The surface this antibody Fv covers on its target, a phage tail assembly chaperone, runs from a group of strands across an acidic loop to the edge of a helix.

Target sequence: MKDLLNTSAALDDLLMDEDVLTNGRWIRPDPDRDLRILTKPLGDDYTDMQARLQRKAAQGFGGDTSRLPAAQKRQINAKCLIKHALVNVENCVIGGQELDFDAFCALIQEPRGQKLLGLAFIAANMATDADADELKEAEGN

Starting Fv: VH: QVQLVQSGAEVKKPGASVKVSCKAFGYTFTFFRIHWVRQAPGQGLEWVGWITPYSGNTNYAQKFQGRVTMTRDTSISTAYMELSRLRSDDTAVYYCARFGGLVTNFYIWGQGTMVTVSS VL: DIQMTQSPSSVSASVGDRVTIACRASESIGKFLNWYQQRPGKAPQLLIYAASKLQSGVPSRFSGSGSGTDFTLTINSLQPEDFATYYCQQSLLTRLTFGGGTKLEIK

Predicted structure:
């Protein structure tokens, strides 16, 4: 058993870490900024909620979600991230003051927070797609 | 169960230092800031500062700048607050507290540590 | 830093009374305000977050209201176990600030 775990044919790097799935990982979505976001990977709960909210919003368009306004799609994405992925934030400094996590979540739902919402989505995708070594490097920073 | 457990009461003389510990149980220590809040006898709550266990970054109330040092040891999930050049008006109960997260246990306080500064 | 002003500093009331406690922030904090209850000899416990949302396990006789700079905690039909000190606290910024507290005494 031990020797099989050490072979070069092992597929362990393809498995998602159970701790990351449950608790998330700290991600630095922009290497030129100190902002860090603690986020879980995007999973089925995120995808299912996004699909449900988009279909509900598209009722006025005959169910055609491609016709949803961009602002409405962003609002749906923010709600899904907050509900199923985002856990905490560090170094979110606006006007010289560091925002608490709940204030960060409120800001990314506002039009003026669009770029910050983009970074939150990038962080969640990085937590979804990154291997353990990349996630550990992001945590170390 | 999520819990913050603090070190025991301390009696100190003016001019000395005190170091209070705060050990976290039941959650991943590096995920959430630890705040320190004190309360002098019969008085209100006063924020001392915070530490981010992940990075070790700190932020102190202006009143304590230069006298307080917050550290942590992530290998034992423990935060520390050290207050130097103690005065009698530093006599207080010192709490550590965790805030954050969108799910249960957003707010948890340690049991408090009484620090008495007397000549 | 954001200053939190709380009034009154103490109130004396009877079981069954309705009590209100005010909290004012020196600048707008939206709905980022928490209320804590502290019983003698104990650590504070969260009652209300986001100005008006009850923490799990908090009796429905507690309610919070307000937005921006002016906030109110209301206790309907006061009970003997509500004898405690109450604190507001802004939760917008990581540099926390607390109100001065309101001691609620049972007649």
């Amino acid at each position: 058993m031990k020797d099989l775990l050490n072979t070069s044919a092992a597929l362990d790097d393809l498995l998602m870490d159970e701790d990351v799935l449950t608790n998330g990982r700290w991600i630095r979505p922009d290497p030129d900024r100190d902002l860090r976001i603690l986020t879980k990977p995007l999973g089925d709960d995120y995808t299912d909620m996004q699909a449900r909210l988009q279909r509900k919003a598209a009722q006025g368009f005959g169910g055609d979600t491609s016709r949803l306004p961009a602002a409405q799609k962003r609002q749906i994405n923010a709600k899904c991230l907050i509900k199923h992925a985002l856990v905490n934030v560090e170094n979110c400094v606006i006007g010289g003051q560091e925002l608490d996590f709940d204030a960060f979540c409120a800001l990314i739902q506002e039009p003026r927070g669009q770029k910050l919402l983009g970074l939150a989505f990038i962080a969640a995708n990085m937590a979804t797609d990154a291997d353990a070594d990349e996630l550990k490097e992001a945590e170390g920073n | 169960q999520v819990q913050l457990v603090q070190s025991g009461a301390e009696v100190k003389k003016p001019g000395a230092s005190v170091k209070v510990s705060c050990k976290a149980f039941g959650y991943t220590f590096t995920f959430f800031r630890i705040h320190w809040v004190r309360q002098a006898p019969g008085q209100g709550l006063e924020w001392v500062g915070w530490i981010t266990p992940y990075s070790g970054n700190t932020n102190y109330a202006q009143k304590f700048q230069g006298r307080v040092t917050m550290t942590r040891d992530t290998s034992i999930s423990t935060a520390y607050m050290e207050l130097s050049r103690l005065r009698s008006d530093d006599t207080a109960v010192y709490y550590c507290a965790r805030f954050g997260g969108l799910v249960t246990n957003f707010y948890i306080w340690g049991q408090g540590t009484m620090v008495t500064v007397s000549s | 830093d954001i200053q939190m002003t709380q009034s009154p500093s103490s109130v004396s009331a009877s079981v069954g009374d309705r009590v209100t406690i005010a909290c004012r922030a020196s600048e707008s904090i939206g709905k980022f305000l928490n209320w804590y209850q502290q019983r003698p000899g104990k650590a504070p416990q969260l009652l209300i977050y986001a100005a008006s949302k009850l923490q799990s396990g908090v009796p429905s006789r507690f309610s919070g209201s307000g937005s921006g700079t002016d906030f109110t905690l209301t206790i309907n039909s006061l009970q003997p176990e509500d004898f405690a000190t109450y604190y507001c606290q802004q939760s917008l910024l990581t540099r926390l600030t607390f109100g001065g507290g309101t001691k609620l005494e049972i007649k």

All structures and outcomes here come from a structural model, so they are plausible predictions that no experiment has checked. Binder residues carry H: for the heavy chain or L: for the light chain, and target residues have no prefix. Numbering is sequential along each chain. Each design is compared with its parent, the best design up to that point.

## H:S55K

H:S55 in CDR-H2 only grazes R36 and E90. What does H:S55K do?

Prediction: The design scores far below the parent and has no reliable binding pose. Lysine might pair with E90, but crowding or repulsion from R36 may outweigh that.

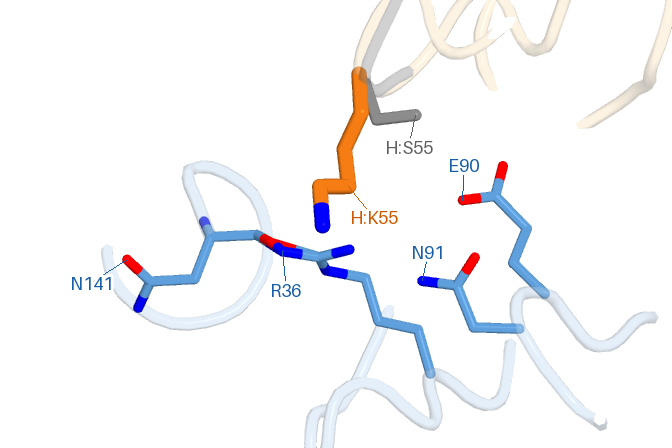
H:S55K is laid onto the parent's pose near R36, E90 and N91, with the old side chain gray, the new one orange and target residues blue. The close-ups each come from a single predicted structure, whose polar contacts are dashed; the description keeps to bonds found in a majority of the models.

## H:G101I

H:G101 in CDR-H3 makes slight contact with F101. How does H:G101I fare?

Prediction: It is predicted to bind much more weakly, and its placement is uncertain. The loop may need glycine's small size or backbone freedom.

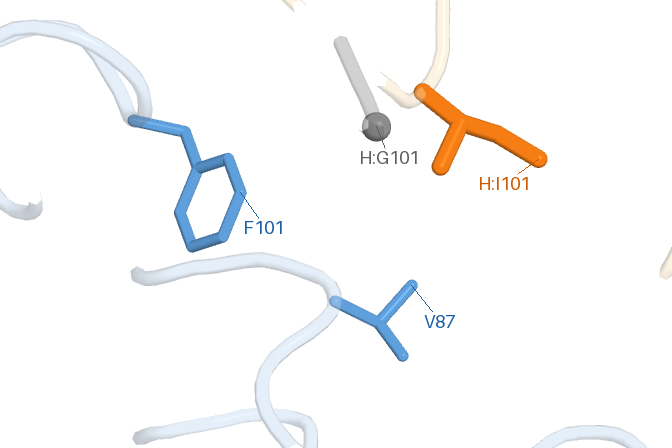
H:G101I is overlaid on the parent's pose beside V87 and F101.

## H:F32T

H:F32 in CDR-H1 rests against V87. What follows from H:F32T?

Prediction: This design falls far below the parent, without a dependable pose. Threonine is probably too short and polar to replace the ring against valine.

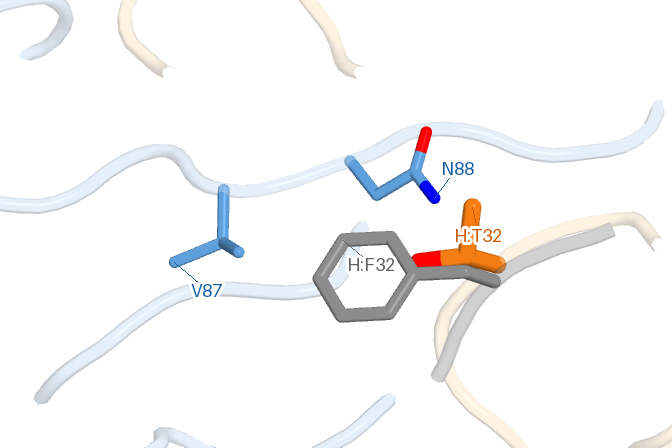
H:F32T appears on the parent's pose with V87 and N88.

## L:L93H

L:L93 in CDR-L3 lies against Q97. What is the effect of L:L93H?

Prediction: Binding is expected to be much weaker, and the new contacts cannot be read. A flat, polar ring may fit along Q97 less well than leucine.

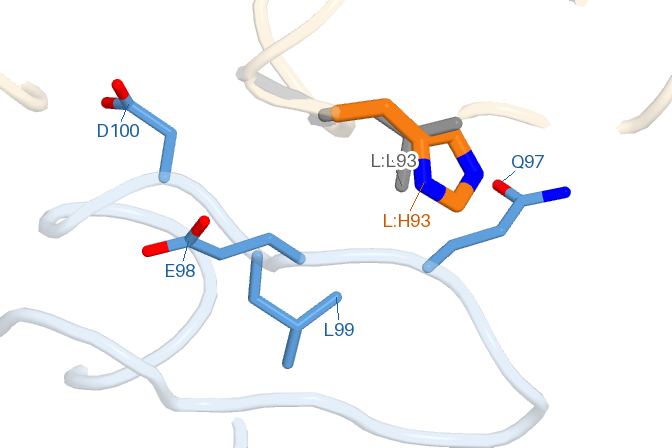
L:L93H is set on the parent's pose alongside Q97 through D100.

## L:T94P

L:T94 in CDR-L3 touches E98, and their backbones share a hydrogen bond. How does L:T94P compare?

Prediction: It scores far below the parent and settles into no clear pose. Proline lacks a backbone NH and restricts the loop, which likely disrupts this pairing.

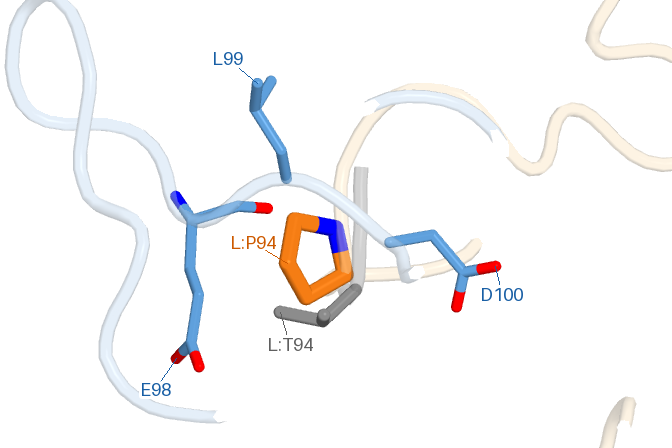
L:T94P is laid onto the parent's pose by E98, L99 and D100.

## L:F32Y

L:F32 in CDR-L1 sits against the helix residues D102, A103 and A106. What happens when L:F32Y adds a hydroxyl?

Prediction: The design is predicted to bind far more weakly, with no trustworthy placement. The helix face may offer the hydroxyl neither room nor a partner.

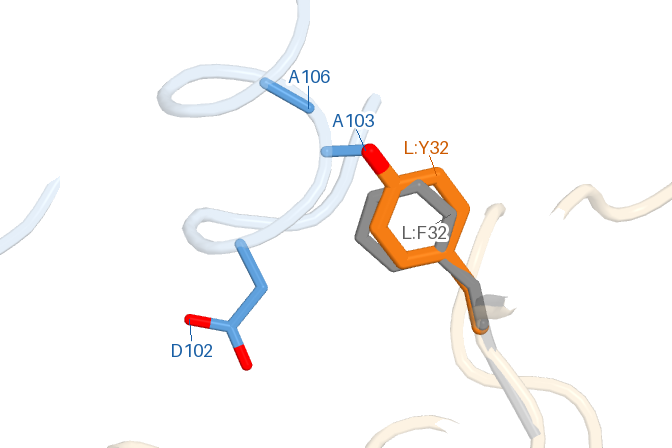
L:F32Y is overlaid on the parent's pose with D102, A103 and A106.

## L:L92N

L:L92 in CDR-L3 forms a backbone-to-backbone hydrogen bond with D100. Where does L:L92N rank?

Prediction: It lands far below the parent, which is still the starting Fv, and its pose is unresolved. Asparagine could make the same backbone bond, so that contact does not explain the loss.

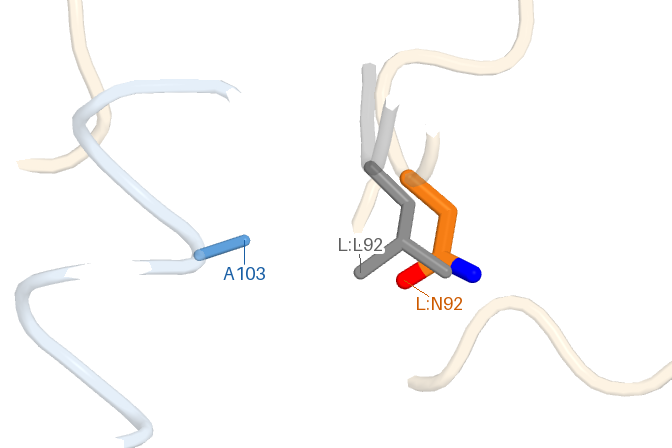
L:L92N appears on the parent's pose near A103.

## H:F31N

H:F31 in CDR-H1 leans on N23, W26 and L38, while its backbone hydrogen-bonds to N88. What does H:F31N change?

Prediction: The design scores far above the parent and replaces it. Asparagine keeps the L38 and N88 contacts, gives up W26 and hydrogen-bonds to the backbone of N23. Elsewhere, H:R33 gains a salt bridge with D100 and a bond to the V89 backbone, and L:L92 meets L99. A smaller, polar residue may let both chains seat better.

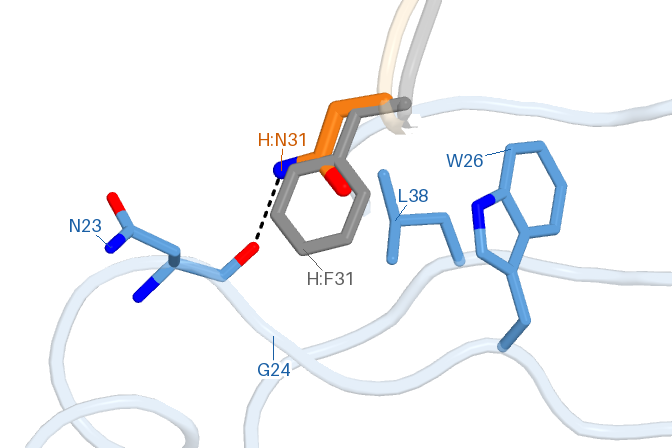
H:F31N is shown with N23, W26 and L38.

## H:L102R

In the new parent, H:L102 of CDR-H3 contacts D102 and C105, and its backbone bonds to D102. How does H:L102R fare?

Prediction: It is predicted to bind more tightly and is carried forward. Arginine lies against F101, hydrogen-bonds to the backbones of I82 and L86, and pairs its own backbone with that of V87. A longer, more flexible side chain seems to suit this site, here reaching backbone groups that leucine cannot bond to.

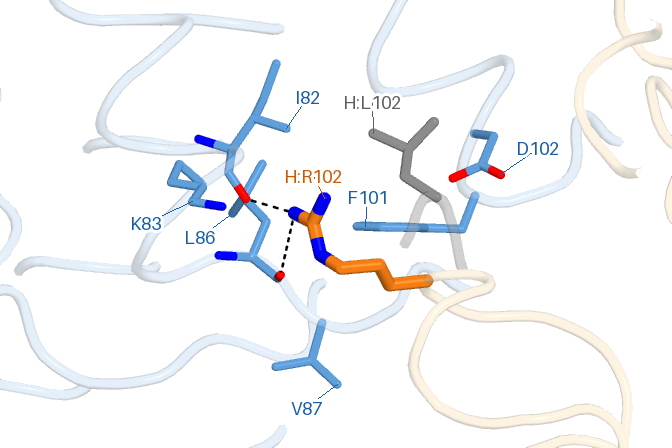
H:L102R is shown among I82, L86, V87, F101 and D102, with the old binder laid onto the new pose.

## H:N57R

H:N57 in CDR-H2 brushes R36 and N91. What comes of H:N57R?

Prediction: The design scores about level with the parent, which stays. Arginine forms salt bridges with E90 and E98 and hydrogen-bonds to N91. However, H:R33 loses its links to V89 and E98, and L:T94 loses a hydrogen bond to E98. The gains and losses probably cancel.

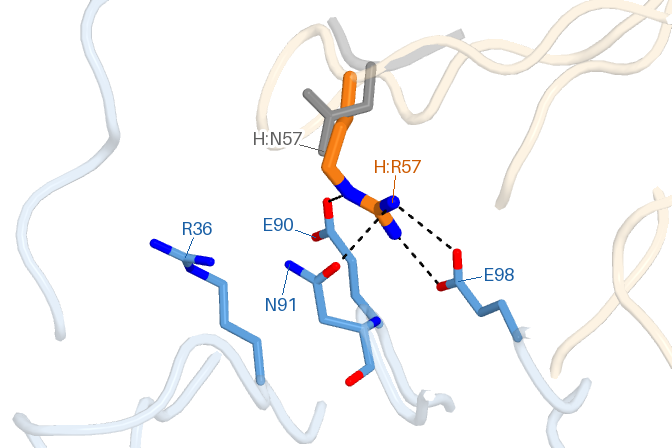
H:N57R is shown with R36, E90, N91 and E98.

## H:N31F + L:T94P

H:N31 bonds to N23 and N88 and touches L38, while L:T94 bonds to E98 and touches D100. What does H:N31F + L:T94P do?

Prediction: Much weaker binding is expected, and the pose shifts. Phenylalanine recovers its packing on N23 and W26 but loses the N23 bond. Proline touches E98, L99 and D100 without hydrogen bonding. H:T28 also loses its bond to N23, and H:R33 its links to V89 and D100. Both residues fare poorly in the single comparisons, so both probably contribute.

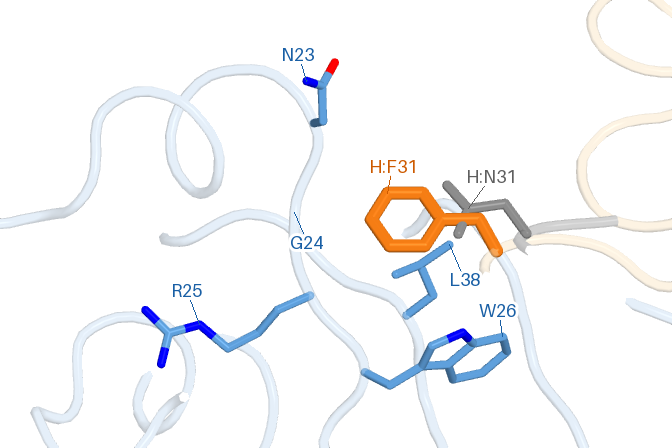
H:N31F is shown beside N23, W26 and L38.

## H:G100Q

H:G100 in CDR-H3 is just within reach of N88 and D100. How does H:G100Q compare?

Prediction: It roughly ties with the parent and is not kept. Glutamine hydrogen-bonds to N88 and rests on F101, but the cost of ordering its flexible side chain may offset those contacts.

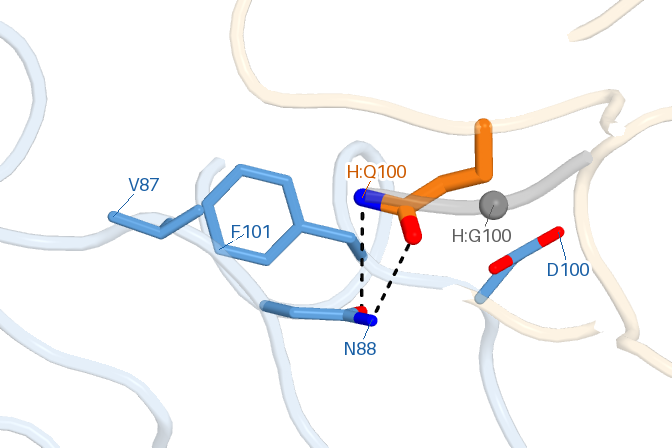
H:G100Q is shown with N88, D100 and F101.

## H:T52S + L:L96K

H:T52 in CDR-H2 sits against E90, while L:L96 in CDR-L3 has no consistent target contact. What follows from H:T52S + L:L96K?

Prediction: The pair scores above the parent, and both mutations are kept. Serine hydrogen-bonds to E90, and lysine forms a salt bridge with D100. H:R33 trades its V89 and D100 links for a salt bridge with E90, and H:Y54 gains a bond to R36. The acidic residues may now be better matched, though neither mutation can be credited alone.

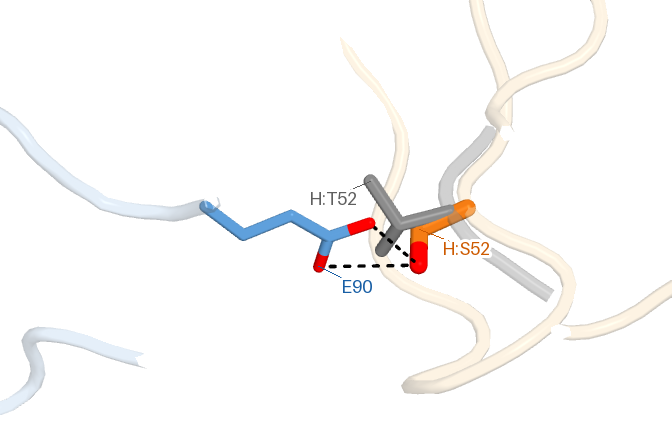
H:T52S is shown next to E90.

## H:F99L

H:F99 in CDR-H3 has only marginal contact with D100. What is the effect of H:F99L?

Prediction: Computed binding is essentially unchanged, and the parent stays. Leucine likewise only skims D100, and H:G101 loses its backbone bond to N88. The ring appears to add little to the interface.

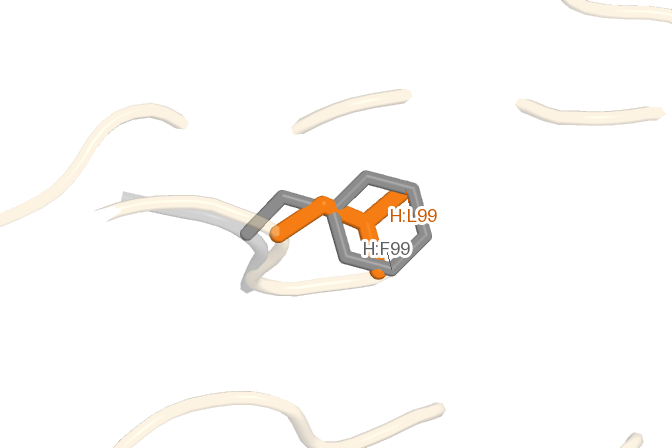
H:F99L is shown with no target residue near enough to draw.

## H:R102M + H:F106H

In CDR-H3, H:R102 bonds to the I82 and L86 backbones and lies on F101, while H:F106 makes no lasting target contact. Where does H:R102M + H:F106H rank?

Prediction: It scores about the same as the parent and is not adopted. Methionine touches D102 and bonds to it through its backbone, while histidine stays off the target. H:V103 gains contact with F101, but H:G101 loses its N88 bond and L:T94 its D100 contact. The new contacts may compensate for arginine's, although the two mutations are not separated.

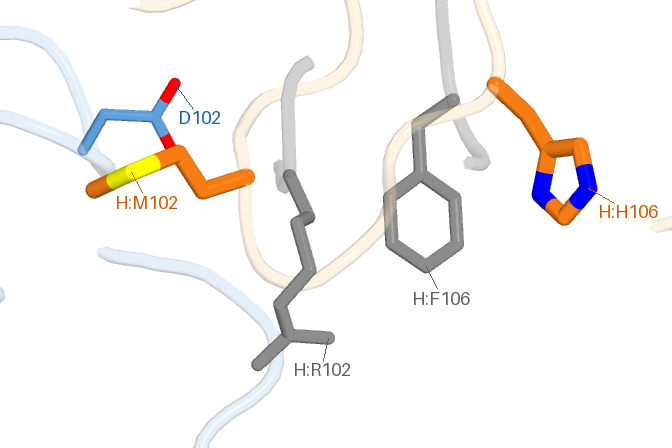
H:R102M + H:F106H is shown with D102, the old binder laid onto the new pose.

## What does this target want from a binder?

The best design carries H:F31N + H:T52S + H:L102R + L:L96K and is predicted, with a confidently modelled interface, to bind far more tightly than the starting Fv.

Its sequence: VH: QVQLVQSGAEVKKPGASVKVSCKAFGYTFTNFRIHWVRQAPGQGLEWVGWISPYSGNTNYAQKFQGRVTMTRDTSISTAYMELSRLRSDDTAVYYCARFGGRVTNFYIWGQGTMVTVSS VL: DIQMTQSPSSVSASVGDRVTIACRASESIGKFLNWYQQRPGKAPQLLIYAASKLQSGVPSRFSGSGSGTDFTLTINSLQPEDFATYYCQQSLLTRKTFGGGTKLEIK

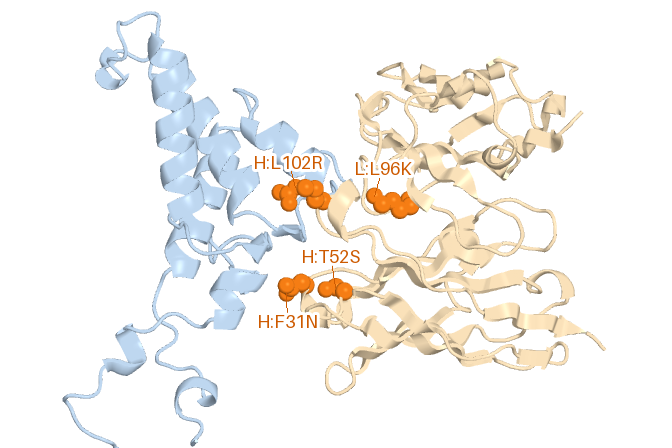
The whole final complex shows the target in pale blue, the binder in pale orange and side chains that differ from the start as orange spheres.

The predictions favor a small hydrogen-bonding residue, asparagine, at H:31 beside N23. At H:102 they prefer arginine to leucine, though methionine holds level when paired with H:F106H. They also favor positive or polar partners for the acidic residues: H:R33 for E90 and E98, and, tested together, H:S52 for E90 and L:K96 for D100.

Around these, they favor keeping H:F32 on V87, L:F32 on the helix, and L:L92, L:L93 and L:T94 along the loop from Q97 to D100, where the backbones pair. They disfavor proline at L:94, lysine at H:55, isoleucine at H:101 and the more polar replacements tried at H:32, L:32, L:92 and L:93. Extra salt bridges bring no predicted gain when they displace existing bonds, as at H:57.